# A helical minibinder against a DUF3828 domain protein

## The starting interface

We began with a helical minibinder of 81 residues, modelled against a DUF3828 domain-containing protein from Sphingobacteriales.

The target sequence was: MNKSFYILFLFITNSVYGQSDQKYWDNWNKNYPEVDIVSILKQEKLYADSIEKNPAIPRYYSRLDNYRFKAVYLGKTRATSQEVITSMKNVYKLFTGNASRLDGMIESEVLFKIGQEETWMPVQPQILEALKKEVKKGNMLTVYCLHFNEHNSKNILYNTFLISEFYK

The starting design was: MSIEKREELIRTQPLVSFDHWLATAPAAKTAVASIKIAFRDPGVDIEAAVREKAREHGASPETADKVVKLVRNYVRVMRSR

Predicted structure:
Amino acid sequence: MNKSFYILFLFITNSVYGQSDQKYWDNWNKNYPEVDIVSILKQEKLYADSIEKNPAIPRYYSRLDNYRFKAVYLGKTRATSQEVITSMKNVYKLFTGNASRLDGMIESEVLFKIGQEETWMPVQPQILEALKKEVKKGNMLTVYCLHFNEHNSKNILYNTFLISEFYK
Amino acid sequence: MSIEKREELIRTQPLVSFDHWLATAPAAKTAVASIKIAFRDPGVDIEAAVREKAREHGASPETADKVVKLVRNYVRVMRSR
Repeated sequence: MNKSFYILFLFITNSVYGQSDQKYWDNWNKNYPEVDIVSILKQEKLYADSIEKNPAIPRYYSRLDNYRFKAVYLGKTRATSQEVITSMKNVYKLFTGNASRLDGMIESEVLFKIGQEETWMPVQPQILEALKKEVKKGNMLTVYCLHFNEHNSKNILYNTFLISEFYK
Repeated sequence: MSIEKREELIRTQPLVSFDHWLATAPAAKTAVASIKIAFRDPGVDIEAAVREKAREHGASPETADKVVKLVRNYVRVMRSR
């Protein structure tokens, strides 16, 4: 390959790389619709309250949704509780038939501020590493989440957000 | 982390790649839509609802069979708890 052809090839590949970054985020945005998360959580609380008042309605339900929203990274990390892990596994098993894919992937959660409230959000290990390296405490970012929602027979409501990706 | 590294994680991390599958695949769309119907109407004909959603989302009859089993289990769990 002569020098002129090599130079043209490099120019073409640089253009493709720029388009590749945009395509990556376009795909995440297409598959994870942006939502008003504060409104969603308010509506979920109202629904849970309504069924708890009506003994004719079965208590147990679960939902599994994916979407994105903005949140403020607060820079704190903790181990995910067994109670939360169990709830996530219950939901995942109902929607997929197998909870074992969560093993080792949801062991840590990070603290975010969503609206007026602080929320601990489980995060996959490799995403956690990137988050700690790339995002400063107090910065707002977009989180791409799998929302594990469960209401159990003891009227305990879980809203757990597993971070699958982020954009700062 | 570079985009190339992130794409590698999607291909190789079972949970990340499965989350994308859940968001995009005809099987996953069928399951989610059918569970929503069964949630709203516990008396629904589950097989009919699943097969209708499978046709709408382009899922195969074999995929619809698996989704019927999932939705029946979902309804059973809701009614037992």

Let me walk you around the complex. The binder's first helix lay against the target's Tyr24, with binder Arg6 reaching to target Glu134 and Glu165. A short loop carrying Gln13 led into helix 2, which set Phe18 against target Tyr92 and Asp19 against target Leu146 and Ser164. Helices 3 and 5 gathered around the target's Phe95 and the stretch from Tyr60 to Asp65.

Every structure here was computed, and every effect came from comparing predicted interfaces, so nothing was measured. Mutations were made one at a time on the running best, which at first was the starting design.

## The entrance to helix 2

The mutation Q13D probably improved binding, and by a large margin. In the binder's loop, Gln13 had rested against target Gln126. Asp13 instead packed against target Gln124 and hydrogen-bonded to it, and the whole binder shifted. Binder Arg6, Leu9 and Pro14 picked up target Trp25, Ile127 and Arg101, respectively, while some contacts from helices 3 and 5 were lost. A short carboxylate is a good partner for a glutamine amide, so my inference is that it helped seat the loop, although the gain may have been spread across the new pose. This mutant became the running best.

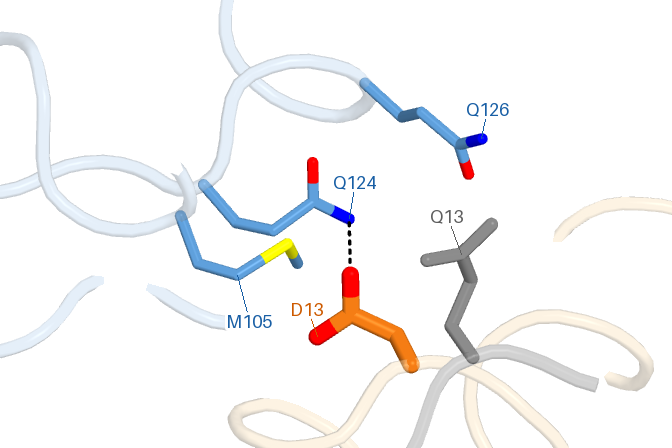
Q13D is shown with target Met105, Gln124 and Gln126, with the old side chain in gray, the new one in orange and the target's residues in blue. The close-ups each come from a single predicted structure, whose polar contacts are dashed; the text follows the consensus of the predictions, so the two can differ.

For the F18W mutant, predicted binding was on par with that of the running best. Binder Phe18, in helix 2, had sat among target Phe9, Tyr92, Phe95, Thr96 and Leu146. Tryptophan kept Tyr92, Phe95 and Leu146 and exchanged the others for Val91 and Phe148. Elsewhere, the hydrogen bond from binder Asp13 to target Gln124 dropped out. This hydrophobic patch apparently accommodated either ring, with no net reward for the larger one, and we kept phenylalanine.

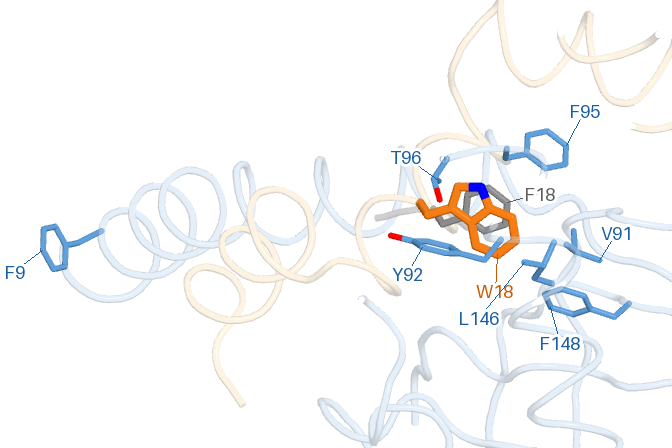
F18W is shown among target Val91, Tyr92, Phe95, Leu146 and Phe148.

The expected effect of P14K on affinity was strongly detrimental. At the start of the binder's helix 2, Pro14 had nestled against target Arg101, Leu102 and Met105. Lysine only grazed the target, and the binder adopted a different pose. Proline suits the first turn of a helix and offers a compact nonpolar surface. Lysine probably gave up both advantages while bringing a positive charge close to Arg101. Proline stayed.

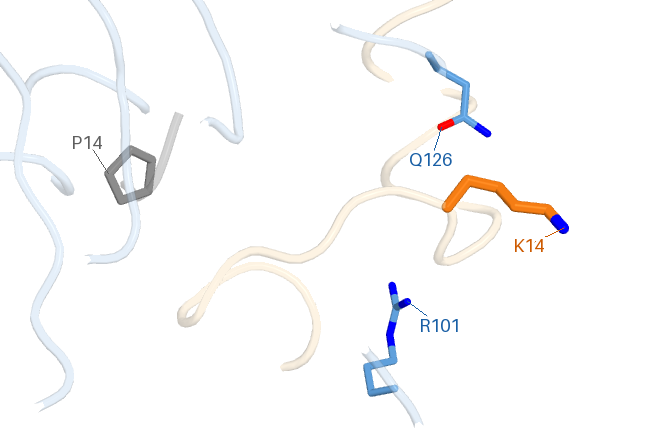
P14K is shown near target Arg101 and Gln126, with the old binder superimposed on the mutant's pose.

D13R probably impaired binding severely. Binder Asp13 had packed and hydrogen-bonded against target Gln124, but with arginine the model could not place the binder reliably, so I have no new contacts to describe. Since aspartate had also outperformed glutamine, the loop seemed to prefer a short, acidic side chain to a longer neutral or basic one. We kept Asp13.

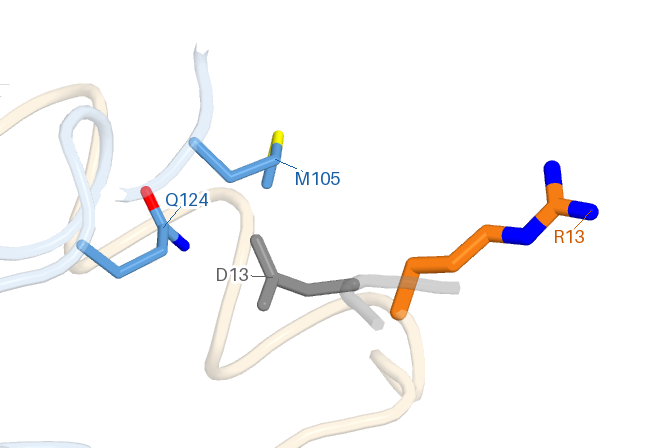
D13R is shown near target Met105 and Gln124, with the mutant superimposed on the earlier design's pose.

## Helix 1 and the target's glutamates

With R6I, binding was predicted to be far weaker than that of the running best. Binder Arg6 had done two jobs, packing against target Tyr24, Trp25 and Glu165 and forming salt bridges with Glu134 and Glu165. The isoleucine mutant gave no dependable pose. A branched hydrocarbon can pack against rings, but it has nothing to offer a carboxylate, which may explain the loss.

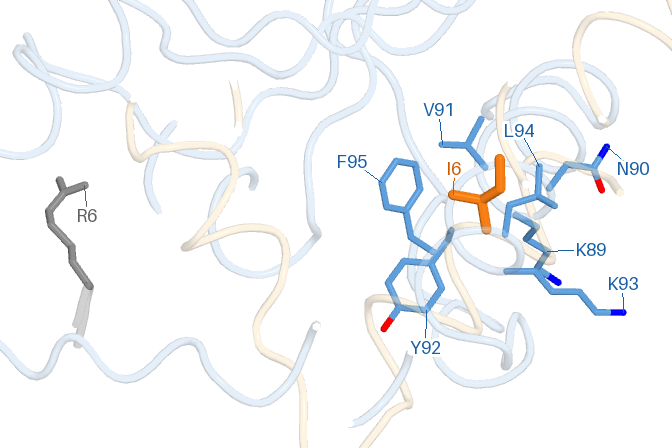
R6I is shown with the target's Lys89 to Phe95, with the mutant superimposed on the earlier design's pose.

The predicted effect of R6F on affinity was also sharply detrimental. In principle, phenylalanine could have replaced arginine's packing on target Tyr24 and Trp25, yet the binder's position again became uncertain. An aromatic ring was apparently no substitute for the charge that had paired with the glutamates.

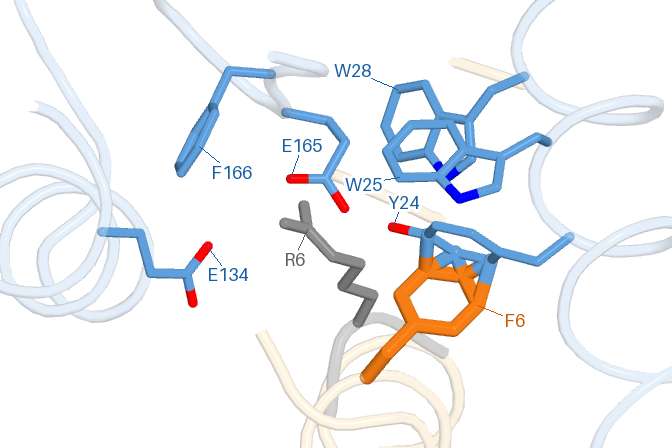
R6F is shown with target Tyr24, Trp25, Trp28, Glu134 and Glu165.

R6S probably weakened binding a great deal as well, and it too left the pose unresolved. Serine is polar, but it is uncharged and too short to span the target's rings and glutamates as arginine had. Taken together, these substitutions suggested a need for reach and positive charge, and Arg6 stayed.

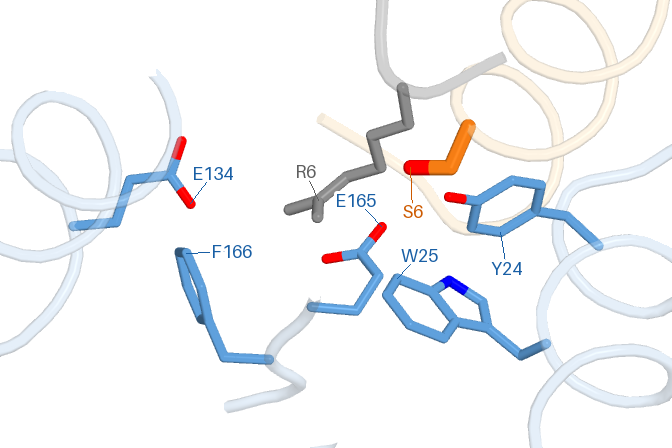
R6S is shown with target Tyr24, Trp25, Glu134 and Glu165, with the mutant superimposed on the earlier design's pose.

## The binding face of helix 2

When we assessed L15W, its modelled binding was much weaker than that of the running best. Binder Leu15 had fitted among target Met88, Leu102, Ile106 and Leu162. Tryptophan retained Leu102 and Leu162 and reached Met105, but lost Met88 and Ile106. Nearby, binder Asp13 lost its hydrogen bond to target Gln124, and binder Pro14 came off target Leu102. I would infer that the rigid indole was too bulky to settle into this aliphatic pocket. We kept leucine.

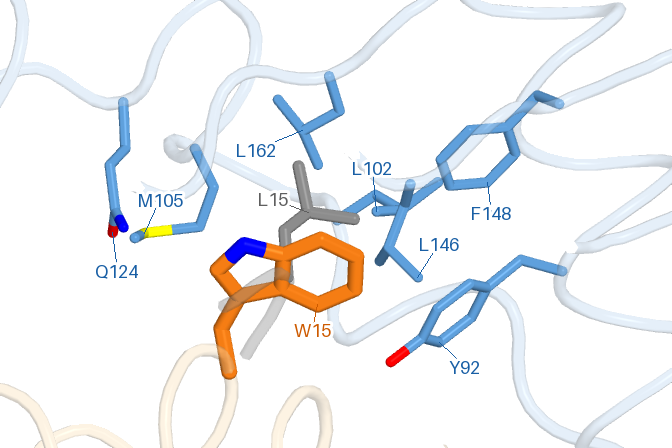
L15W is shown among target Leu102, Met105, Gln124 and Leu162.

The expected effect of D19S on affinity was beneficial. Binder Asp19 had hydrogen-bonded to target Tyr32, Asn66 and Ser164, and to the backbone of Leu146. Serine kept the bonds to Tyr32, Asn66 and Ser164 and still packed on Leu146, although it lost that backbone bond and the packing on Tyr32 and Ser164. So why would fewer contacts be favored? These partners were all uncharged, and stripping water from a carboxylate is costly. A small hydroxyl may have served much the same network more cheaply. The running best now carried Q13D+D19S.

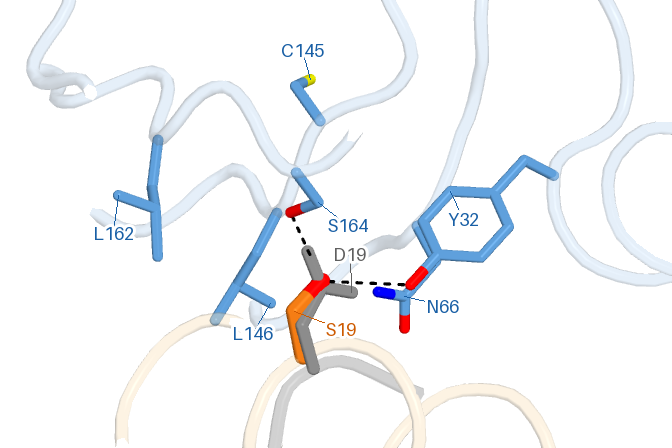
D19S is shown with target Tyr32, Asn66, Leu146 and Ser164.

## The binder's termini

R81V probably made no difference to binding. At the binder's C-terminus, Arg81 had packed on target Asn90 and Glu150 and formed a salt bridge with the latter. Valine gave these up and leaned on target Tyr60. A salt bridge on a mobile chain end may be worth little, or the new packing may have offset it. With no gain, Arg81 remained.

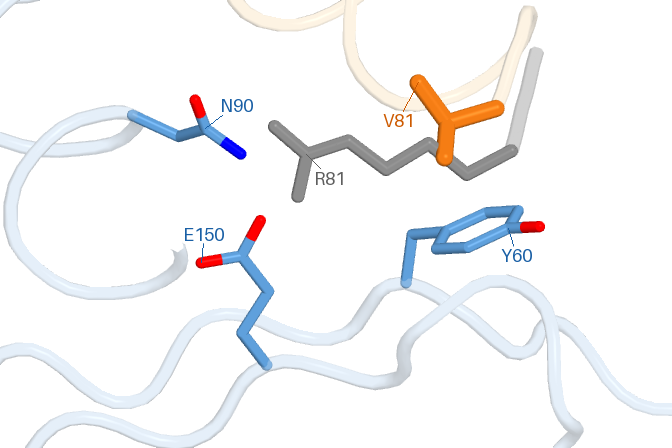
R81V is shown with target Tyr60, Asn90 and Glu150.

At the other end, the M1R mutant was predicted to bind about as well as the running best. Like Met1, binder Arg1 packed on target Ala130 and hydrogen-bonded through its backbone to Glu134. It also added salt bridges with Glu134 and Glu165. Binder Arg6 already engaged those glutamates, so another positive charge may have been redundant. We kept methionine.

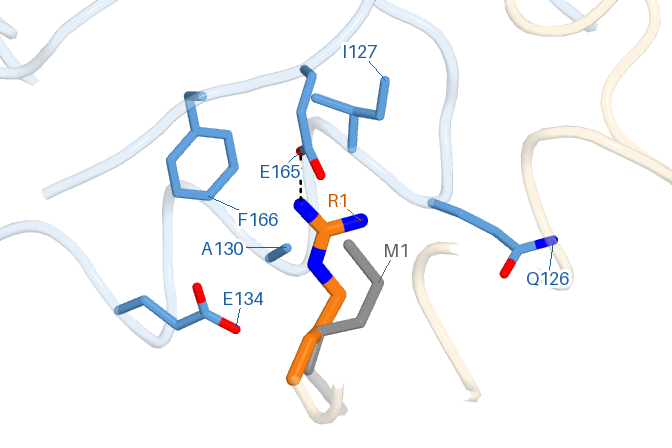
M1R is shown with target Ala130, Glu134 and Glu165.

## Along helices 1 and 2

For V16I, no effect on affinity was expected. Binder Val16, in helix 2, had rested against target Gln124, and isoleucine kept that contact while extending to Ile127. The extra methyl group apparently added too little buried surface to matter, so valine stayed.

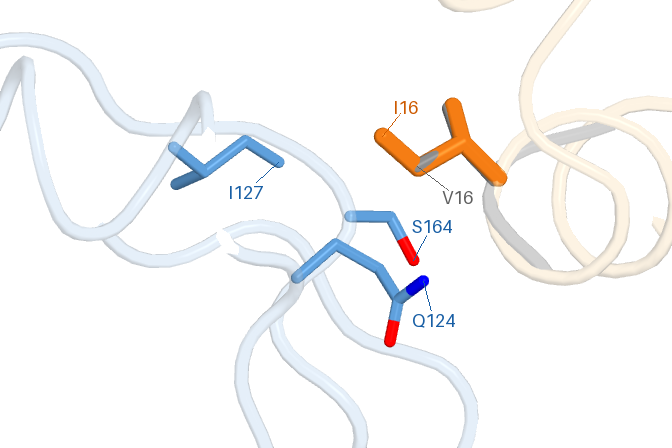
V16I is shown beside target Gln124 and Ile127.

I3T probably left binding unchanged. In helix 1, binder Ile3 had packed against target Asp21 and Tyr24. Threonine still touched Tyr24 and offered its hydroxyl to Asp21, while binder Ser19 lost its backbone hydrogen bond to target Asn66. Exchanging packing for a hydrogen bond looked like an even trade, and we retained isoleucine.

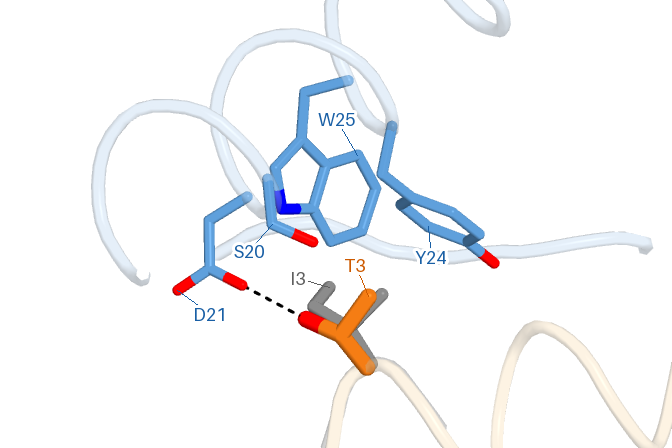
I3T is shown beside target Asp21 and Tyr24.

The T24S mutant's computed binding was level with that of the running best. At the end of helix 2, binder Thr24 had packed on target Asn31. Serine scarcely reached it, but neighboring binder Ala23 took up the contact, which may have compensated for the missing methyl group. Threonine stayed.

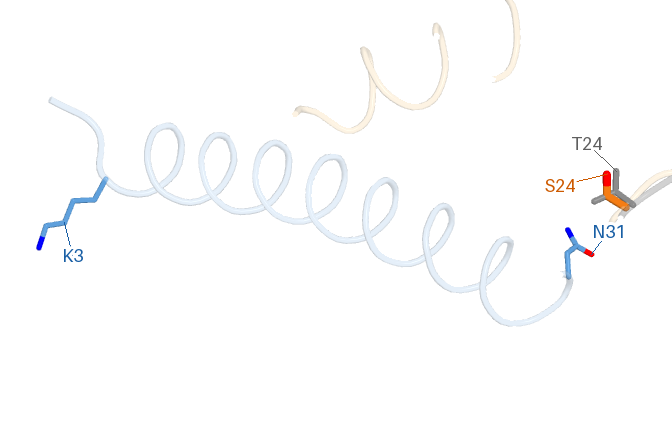
T24S is shown with target Lys3 and Asn31.

A25Y had no appreciable effect on predicted affinity. In the loop after helix 2, neither the binder's alanine nor the tyrosine held a persistent contact with the target. Some contacts came and went elsewhere, but the ring itself seemed to find nothing to pack against, and we kept alanine.

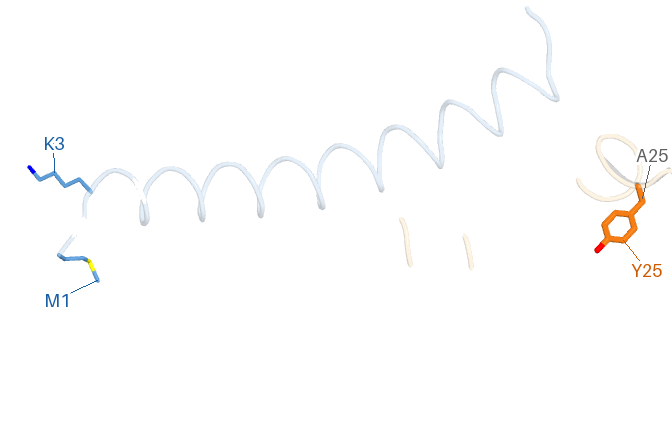
A25Y is shown with target Met1 and Lys3.

W21F probably neither helped nor hurt binding, although the contacts changed considerably. Binder Trp21, in helix 2, had packed on target Phe95. Phenylalanine instead met Phe5, Leu8, Phe9 and Ile12 in the target's hydrophobic N-terminal stretch, and binder Arg11, Ser17 and Lys66 also gained contacts near that end of the target. The contacts alone did not explain why this brought no benefit. Tryptophan remained.

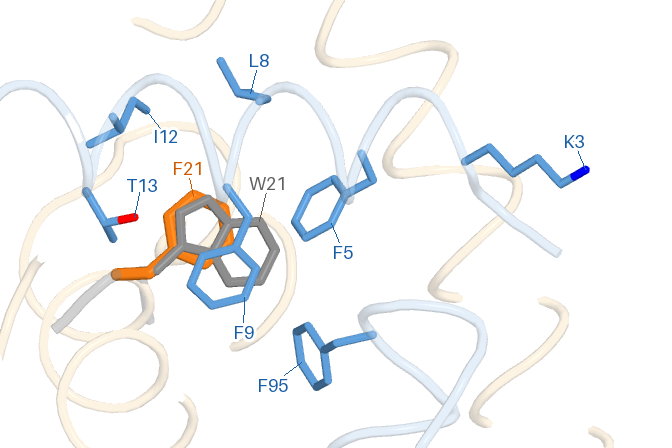
W21F is shown with target Phe5, Leu8, Phe9, Ile12 and Phe95.

With E4S, modelled binding was comparable to that of the running best. Neither glutamate nor serine at this helix 1 position stayed in touch with the target. Binder Lys5 gained a hydrogen bond to target Gln126, and binder Tyr74 lost its packing on target Ser62. The charge at position 4 apparently mattered little, and we kept Glu4.

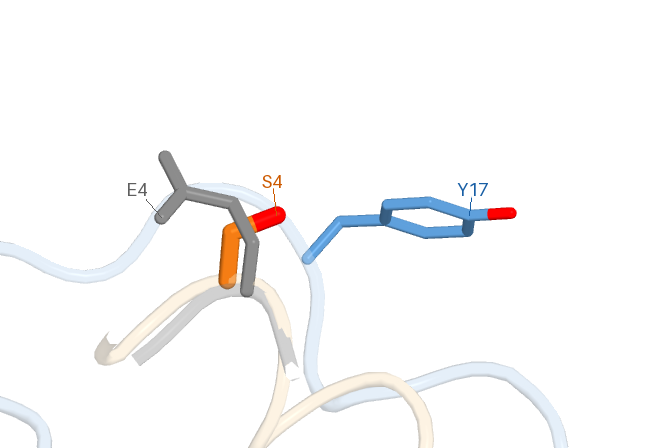
E4S is shown with target Tyr17.

## The interface as a whole

The best design overall was Q13D+D19S. Its interface was modelled with confidence, and it was predicted to bind far better than the starting design.

Its sequence was: MSIEKREELIRTDPLVSFSHWLATAPAAKTAVASIKIAFRDPGVDIEAAVREKAREHGASPETADKVVKLVRNYVRVMRSR

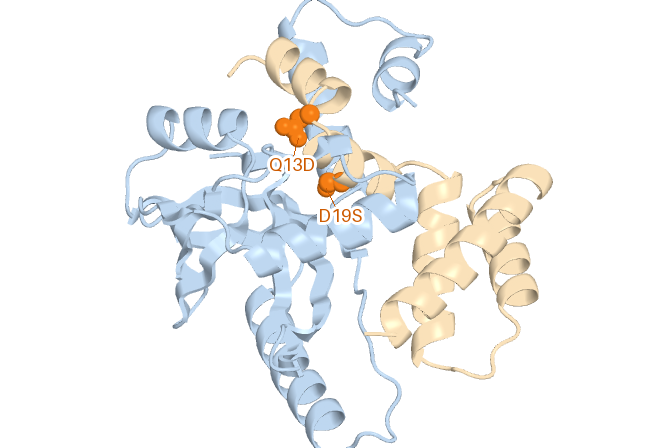
The final complex is shown with the target in pale blue, the binder in pale orange and the side chains that differ from the start as orange spheres.

So what did this target want? The predictions favored a long, positive side chain at binder position 6, where arginine lay on target Tyr24 and Trp25 and paired with Glu134 and Glu165. They favored a short acid at position 13, facing target Gln124, then proline at 14 against Arg101, Leu102 and Met105, and leucine at 15 in the aliphatic pocket. At position 18, either phenylalanine or tryptophan suited target Tyr92, Phe95 and Leu146. At 19, a small neutral hydroxyl was preferred to a carboxylate among target Tyr32, Asn66 and Ser164. Binder Ile35, Leu70 and Tyr74 added packing around target Phe95, although their importance went untested.

The predictions argued against removing the charge at position 6, putting long basic residues at 13 or 14, and crowding position 15 with a bulky ring. Added contacts at the periphery earned little. What they favored most was a close match of size and charge at Arg6 and along the stretch from Asp13 to Ser19.